The target was small ribosomal subunit protein uS8, from bacteria: MSMTDPLGDMLTRIRNGQRARKSSVAAPASRFRKSVLDVLVREGYIRGYEEVEVRKGVSELKIELKYHEGEPVISQIARVSTPGRRVYSGAKALPRVYNGLGISILSTPRGVMSDFEARQANVGGEVLCKVF

The starting design was a 70-residue minibinder: MLEELVEKLVEAFRSMGYEVMVSREDGIVYVRVTGRPPSRIEPNLTVTTKEMGLKPVPLEEFIERVRREQ

Co-folded model of the target and the binder:
Amino acid sequence: MSMTDPLGDMLTRIRNGQRARKSSVAAPASRFRKSVLDVLVREGYIRGYEEVEVRKGVSELKIELKYHEGEPVISQIARVSTPGRRVYSGAKALPRVYNGLGISILSTPRGVMSDFEARQANVGGEVLCKVF
Amino acid sequence: MLEELVEKLVEAFRSMGYEVMVSREDGIVYVRVTGRPPSRIEPNLTVTTKEMGLKPVPLEEFIERVRREQ
């Protein structure tokens, strides 16, 4: 597994887990990845997550996937800004995701947040991913 | 009439304890409720959300559904 994009790796595990109808998936722990998961939790896309020590000094994130009436809540989740090609947007230039039926997640000077939250706070930032 | 119904929807969600964000663009009203996918409300008084299968439903009907969730 290439770790050149740790966030992209976690999002791929979430995507694959949802397609496979798994109850949870695991990913390496980091503060940045936890910040993205916090947005997914409060926006209703996953049930939650916990950090689990799998051996001394090594932690994983156990990500609880969410389903509604037997269907995955996350239908699409895609990396936007990558280490090889960064993507930024100002608050006023943030496009709607899936006609306003999805979200994007941004890294901003005020923290990692959704496009709805970024508009309310009038901040822009790096567009990390989009979710539907 | 649209804004009155939007206020009713927002109040219905807030009375249940949800945090609600509202955004407006080009006559469309977008409603974000903490813990739920976003909603899109159009001037013809319909609402679309992923939870309802992406088919527009009358906004008044959706408000009643939300009220019944209590």

All structures and binding changes below were computed, not measured in the lab.

## Trial 1: P37L

With P37L, predicted affinity fell far below that of the starting design, which remained the current lead. The binder's P37 sat in a loop, just grazing target E43, and the leucine variant could not be placed reliably. So faint a contact did not explain the loss, though proline's rigidity may have mattered in this version of the binder.

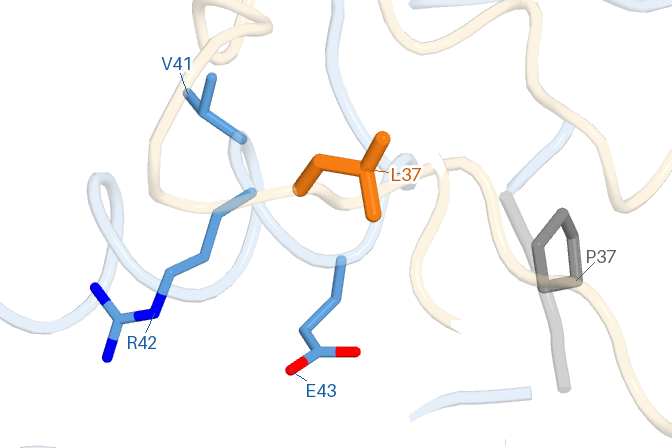
P37L overlaid on the earlier pose near target V41, R42 and E43, with the old side chain gray, the new one orange and target residues blue. Each close-up shows one of several predicted models, with close polar atoms joined by dashes; only those that persist from model to model count as bonds in the text.

## Trial 2: M21S

Were the binder to take on M21S, the expected result would be a large loss of binding. M21, on the binder's first strand, had rested against target F116, E117 and Q120. With serine, no dependable binding arrangement emerged, probably because this short, polar side chain could not cover the same surface.

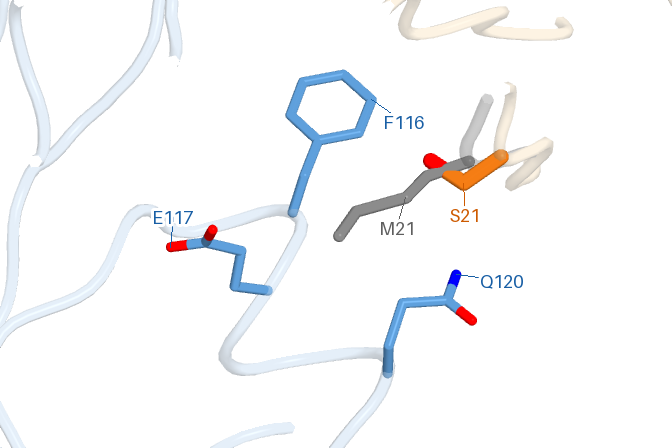
M21S overlaid on the earlier pose, with target F116, E117 and Q120.

## Trial 3: V22A and E25P

V22A and E25P together produced much looser predicted binding than the current lead. The backbone of binder V22 had hydrogen-bonded to target Q120, and binder E25 had formed a salt bridge with target R96. The variant's placement was uncertain. Proline removed a charge and may have distorted the first strand, but neither substitution was tested alone.

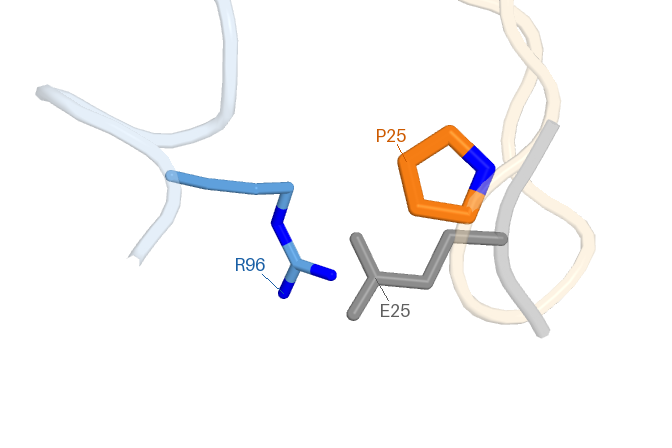
E25P beside target R96.

## Trial 4: Y30K

I'd call Y30K a loser for predicted binding, by a wide margin. Y30, on the binder's second strand, had lain against target R96, G100 and F116. Lysine gave no convincing complex, plausibly because it replaced a flat ring with a flexible chain and brought positive charge near an arginine.

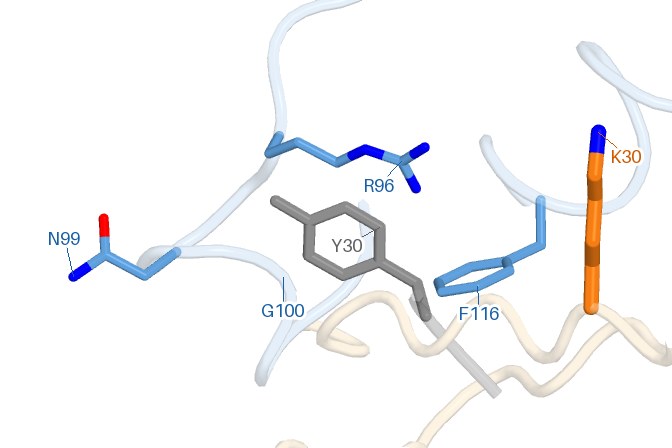
Y30K overlaid on the earlier pose, with target R96, N99, G100 and F116.

## Trial 5: Y30N

The Y30N variant was predicted to bind far less tightly than the current lead. It too lacked a reliable position on the target. Since asparagine is neutral, charge repulsion could not explain both results, and loss of the tyrosine's packing was a likelier common cause.

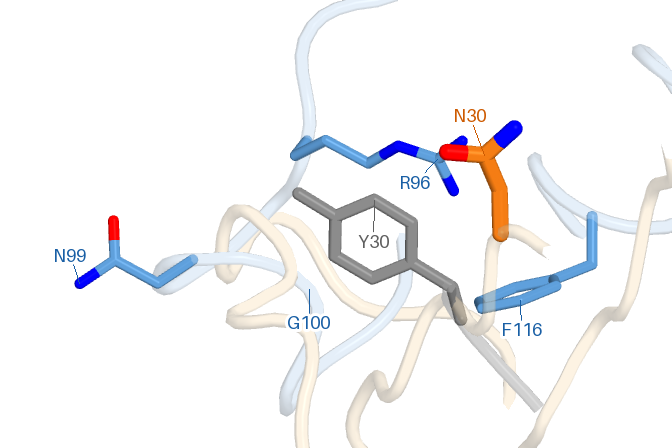
Y30N overlaid on the earlier pose, with target R96, N99, G100 and F116.

## Trial 6: Y30W

Variant Y30W showed a large loss in computed affinity. Tryptophan kept an aromatic surface, yet the complex was again poorly defined. This suggested that the site beside target R96, G100 and F116 suited tyrosine's particular size and shape.

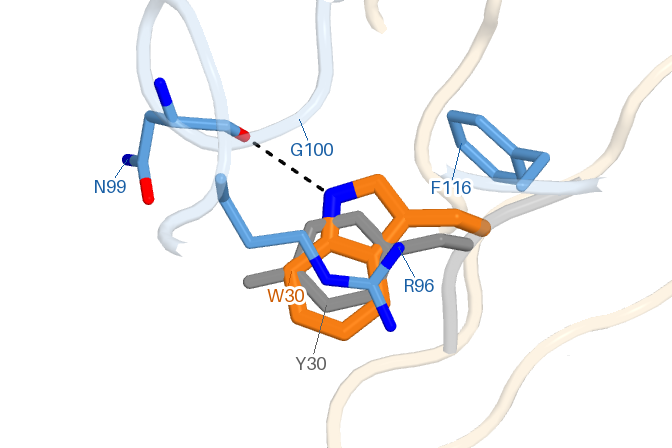
Y30W with target R96, N99, G100 and F116.

## Trial 7: Y30S and P37H

With Y30S and P37H, predicted affinity diminished sharply versus the current lead. Serine removed the ring that had met target R96, G100 and F116, histidine replaced the proline near target E43, and no trustworthy placement remained. Other substitutions at both positions had already been costly, so either could have been responsible.

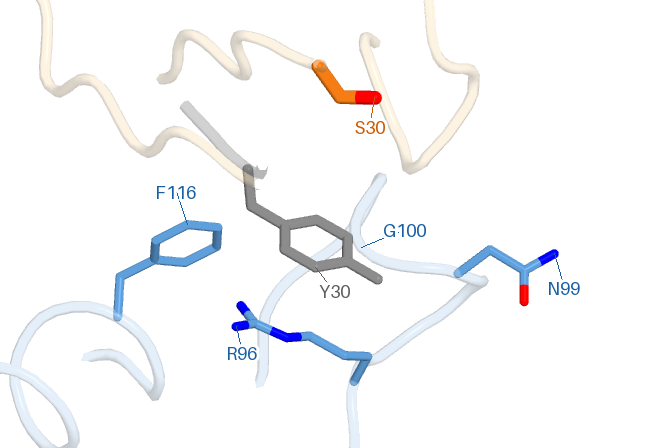
Y30S overlaid on the earlier pose, with target R96, N99, G100 and F116.

## Trial 8: S23L

Giving the binder S23L resulted in a predicted loss of binding. S23, on its first strand, had hydrogen-bonded to target R96. Leucine's side chain cannot make that bond, which may be why the variant had no well-defined fit. The starting design was still the current lead.

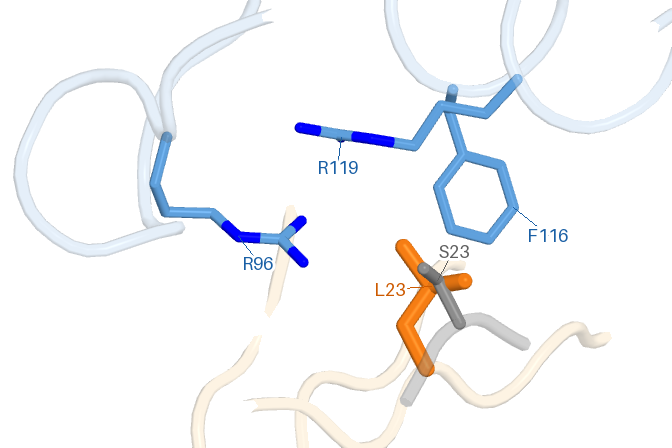
S23L with target R96, F116 and R119.

## Trial 9: T48I

T48I produced tighter predicted binding than the current lead. On the binder's fourth strand, both threonine and isoleucine packed against target L101. Isoleucine kept the branched shape that suits a strand while replacing a hydroxyl with hydrocarbon, probably making a better partner for leucine. T48I was carried forward.

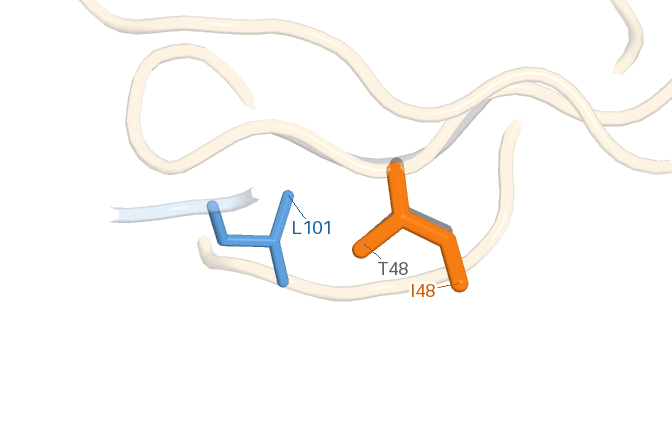
T48I beside target L101.

## Trial 10: L54F

I'd call L54F a loser for modelled binding. The binder's loop residue L54 had touched target F132, and phenylalanine reached target L101 as well. Binder P38 gained contact with target G102, but binder K50 stopped packing against target F132. The larger ring may have disturbed that lysine, at a cost the added contacts did not repay.

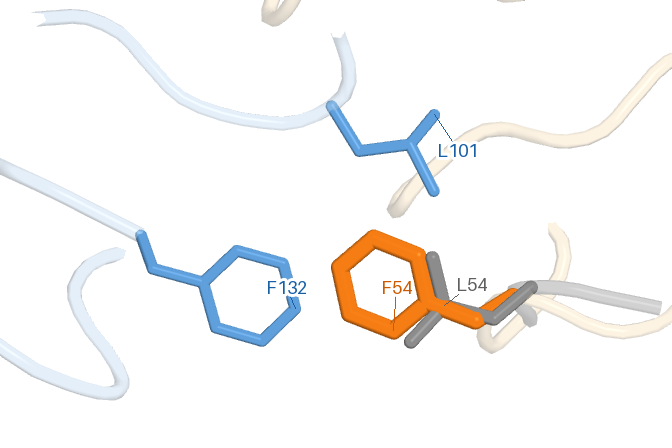
L54F with target L101 and F132.

## Trial 11: S23Q and S39I

The variant with S23Q and S39I was predicted to bind far more tightly than the current lead. Binder Q23 kept the hydrogen bond to target R96, added others to target Q120 and the F116 backbone, and packed against target F116 and R119. Position 39, on the binder's third strand, made no lasting target contact before or after. Elsewhere, binder P38 gained packing with target G102, while binder R32 and L54 lost theirs with target E43 and F132, respectively.

Glutamine's longer polar reach was the more visible explanation, but an indirect effect of isoleucine could not be excluded. Both substitutions were carried forward.

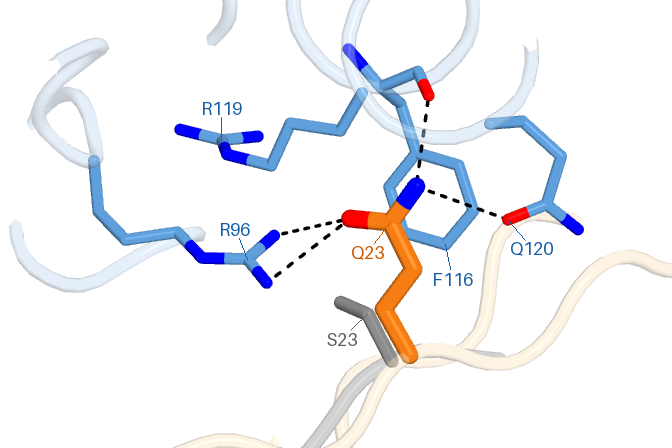
S23Q with target R96, F116, R119 and Q120.

## Trial 12: P38L and K50P

The variant with P38L and K50P showed a large loss in predicted affinity. Binder P38 had nestled against target L101 and G102, whereas leucine only brushed G100 and L101. Binder K50 had hydrogen-bonded to target S75 and the V73 backbone and leaned on F132, whereas proline met target Y45 instead.

Beyond these loop positions, binder Q23 lost its hold on target R96 and F116, while binder P37, R40 and L54 found new contacts. The whole binder may have shifted, though neither substitution could be singled out.

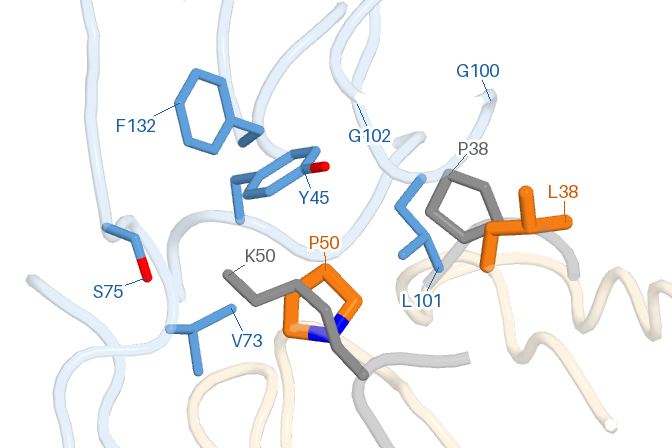
K50P and P38L with target Y45, V73, S75, G100, L101, G102 and F132.

## Trial 13: E11D

With E11D, predicted affinity was essentially retained. Neither side chain, on the binder's first helix, engaged the target consistently, so shortening it while keeping its charge presumably mattered little. The substitution was not kept.

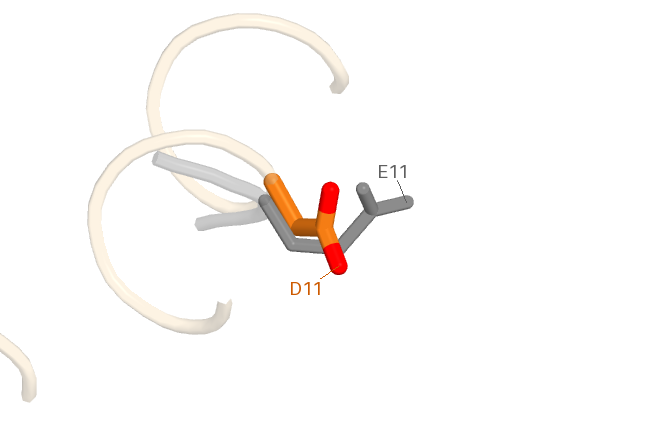
E11D, with no target residue near enough to draw.

## Trial 14: K50M

Were the binder to adopt K50M, the expected result would be weaker binding. Methionine merely skimmed target H68 and V73, giving up lysine's hydrogen bonds to target V73 and S75 and its packing against F132. Binder P38 also lost contact with target G102. Methionine is long but, like proline, lacks lysine's amino tip, suggesting that this group anchored the loop.

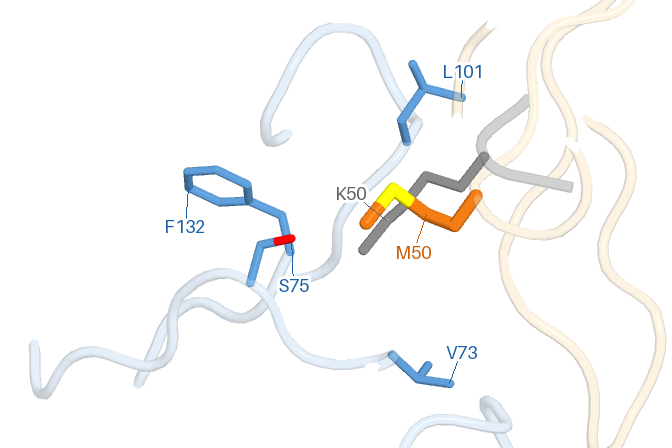
K50M with target V73, S75, L101 and F132.

## Trial 15: Q23E and I48F

Q23E and I48F together produced predicted binding roughly equivalent to the current lead's. Binder E23 traded glutamine's hydrogen bonds for salt bridges with target R96 and R119, still packing against F116 and R119. Binder F48 stayed on target L101, which binder R40 now touched too. Both substitutions may have been tolerated, or their effects may have cancelled. Neither was kept.

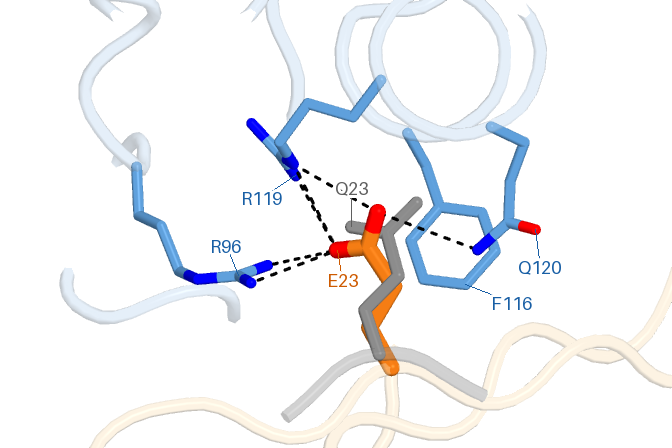
Q23E with target R96, F116, R119 and Q120.

## Trial 16: P37L

I'd call P37L a winner for predicted binding here. In the current lead, P37 had no persistent target contact, whereas leucine settled against target G44, Y45 and V73. Binder R40 gained packing with target L101, and the backbone of binder E51 hydrogen-bonded to target H68, although binder P38 lost target G102.

The same substitution had been very costly in trial 1. Perhaps T48I, S23Q and S39I had since secured the complex enough for the loop to give up proline and use a larger hydrophobic side chain. P37L was carried forward.

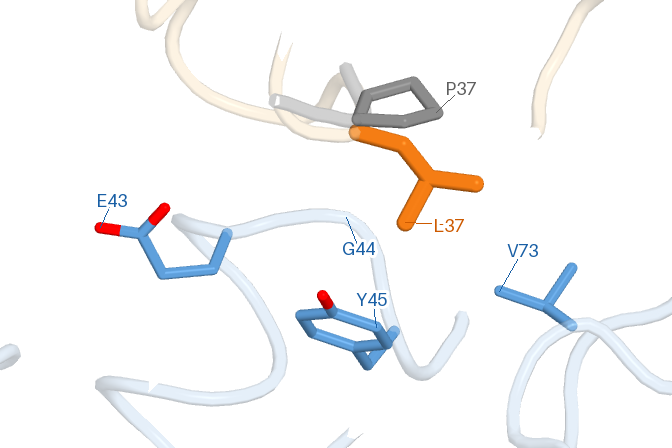
P37L with target E43, G44, Y45 and V73.

## Trial 17: R32I

Variant R32I showed no appreciable change in computed affinity. On the binder's second strand, isoleucine lost arginine's salt bridge to target E43 but still touched target F116. Binder Y30 and P38 gained packing with that phenylalanine, as did binder M21 with target E117. Meanwhile, binder Q23 lost contacts with target R119 and Q120, and binder R40 with target L101. Gains and losses may have balanced, and the current lead stayed unchanged.

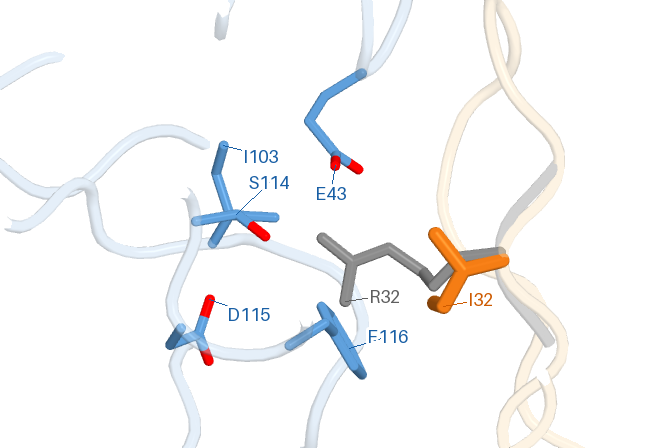
R32I with target E43, I103, S114, D115 and F116.

## What the predictions favored

The best design came from trial 16, carried S23Q, P37L, S39I and T48I, and was predicted to bind far better than the start: MLEELVEKLVEAFRSMGYEVMVQREDGIVYVRVTGRLPIRIEPNLTVITKEMGLKPVPLEEFIERVRREQ

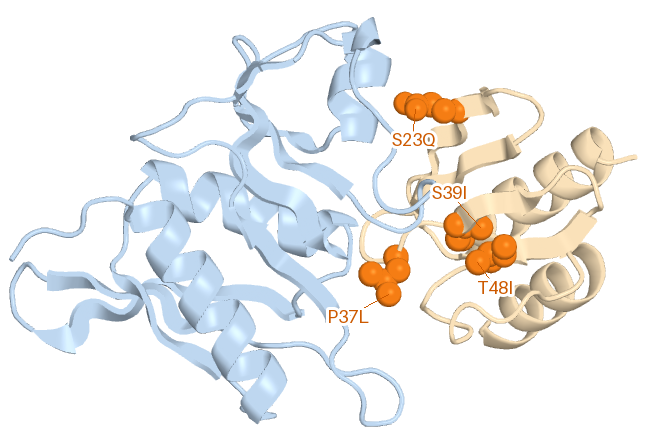
The final complex, with the target pale blue, the binder pale orange and side chains that differ from the start as orange spheres.

Around target R96, F116, R119 and Q120, the predictions favored a binder with methionine at 21, tyrosine at 30 and a long polar side chain at 23, although glutamine's gain was never separated from S39I. Binder E25 supplied a salt bridge to target R96, while the one from binder R32 to target E43 appeared replaceable.

Hydrophobic side chains suited binder position 48, against target L101, and position 37, against target G44, Y45 and V73, though leucine there helped only in the already improved binder. Lysine at binder position 50 provided hydrogen bonds to target S75 and the backbones of V73 and F132.

The predictions argued against replacing binder Y30, even with tryptophan, shrinking M21 to serine, making positions 23 or 50 nonpolar, or enlarging L54 to phenylalanine. New prolines at binder positions 25 and 50 also looked best avoided, though each was tried only alongside another substitution.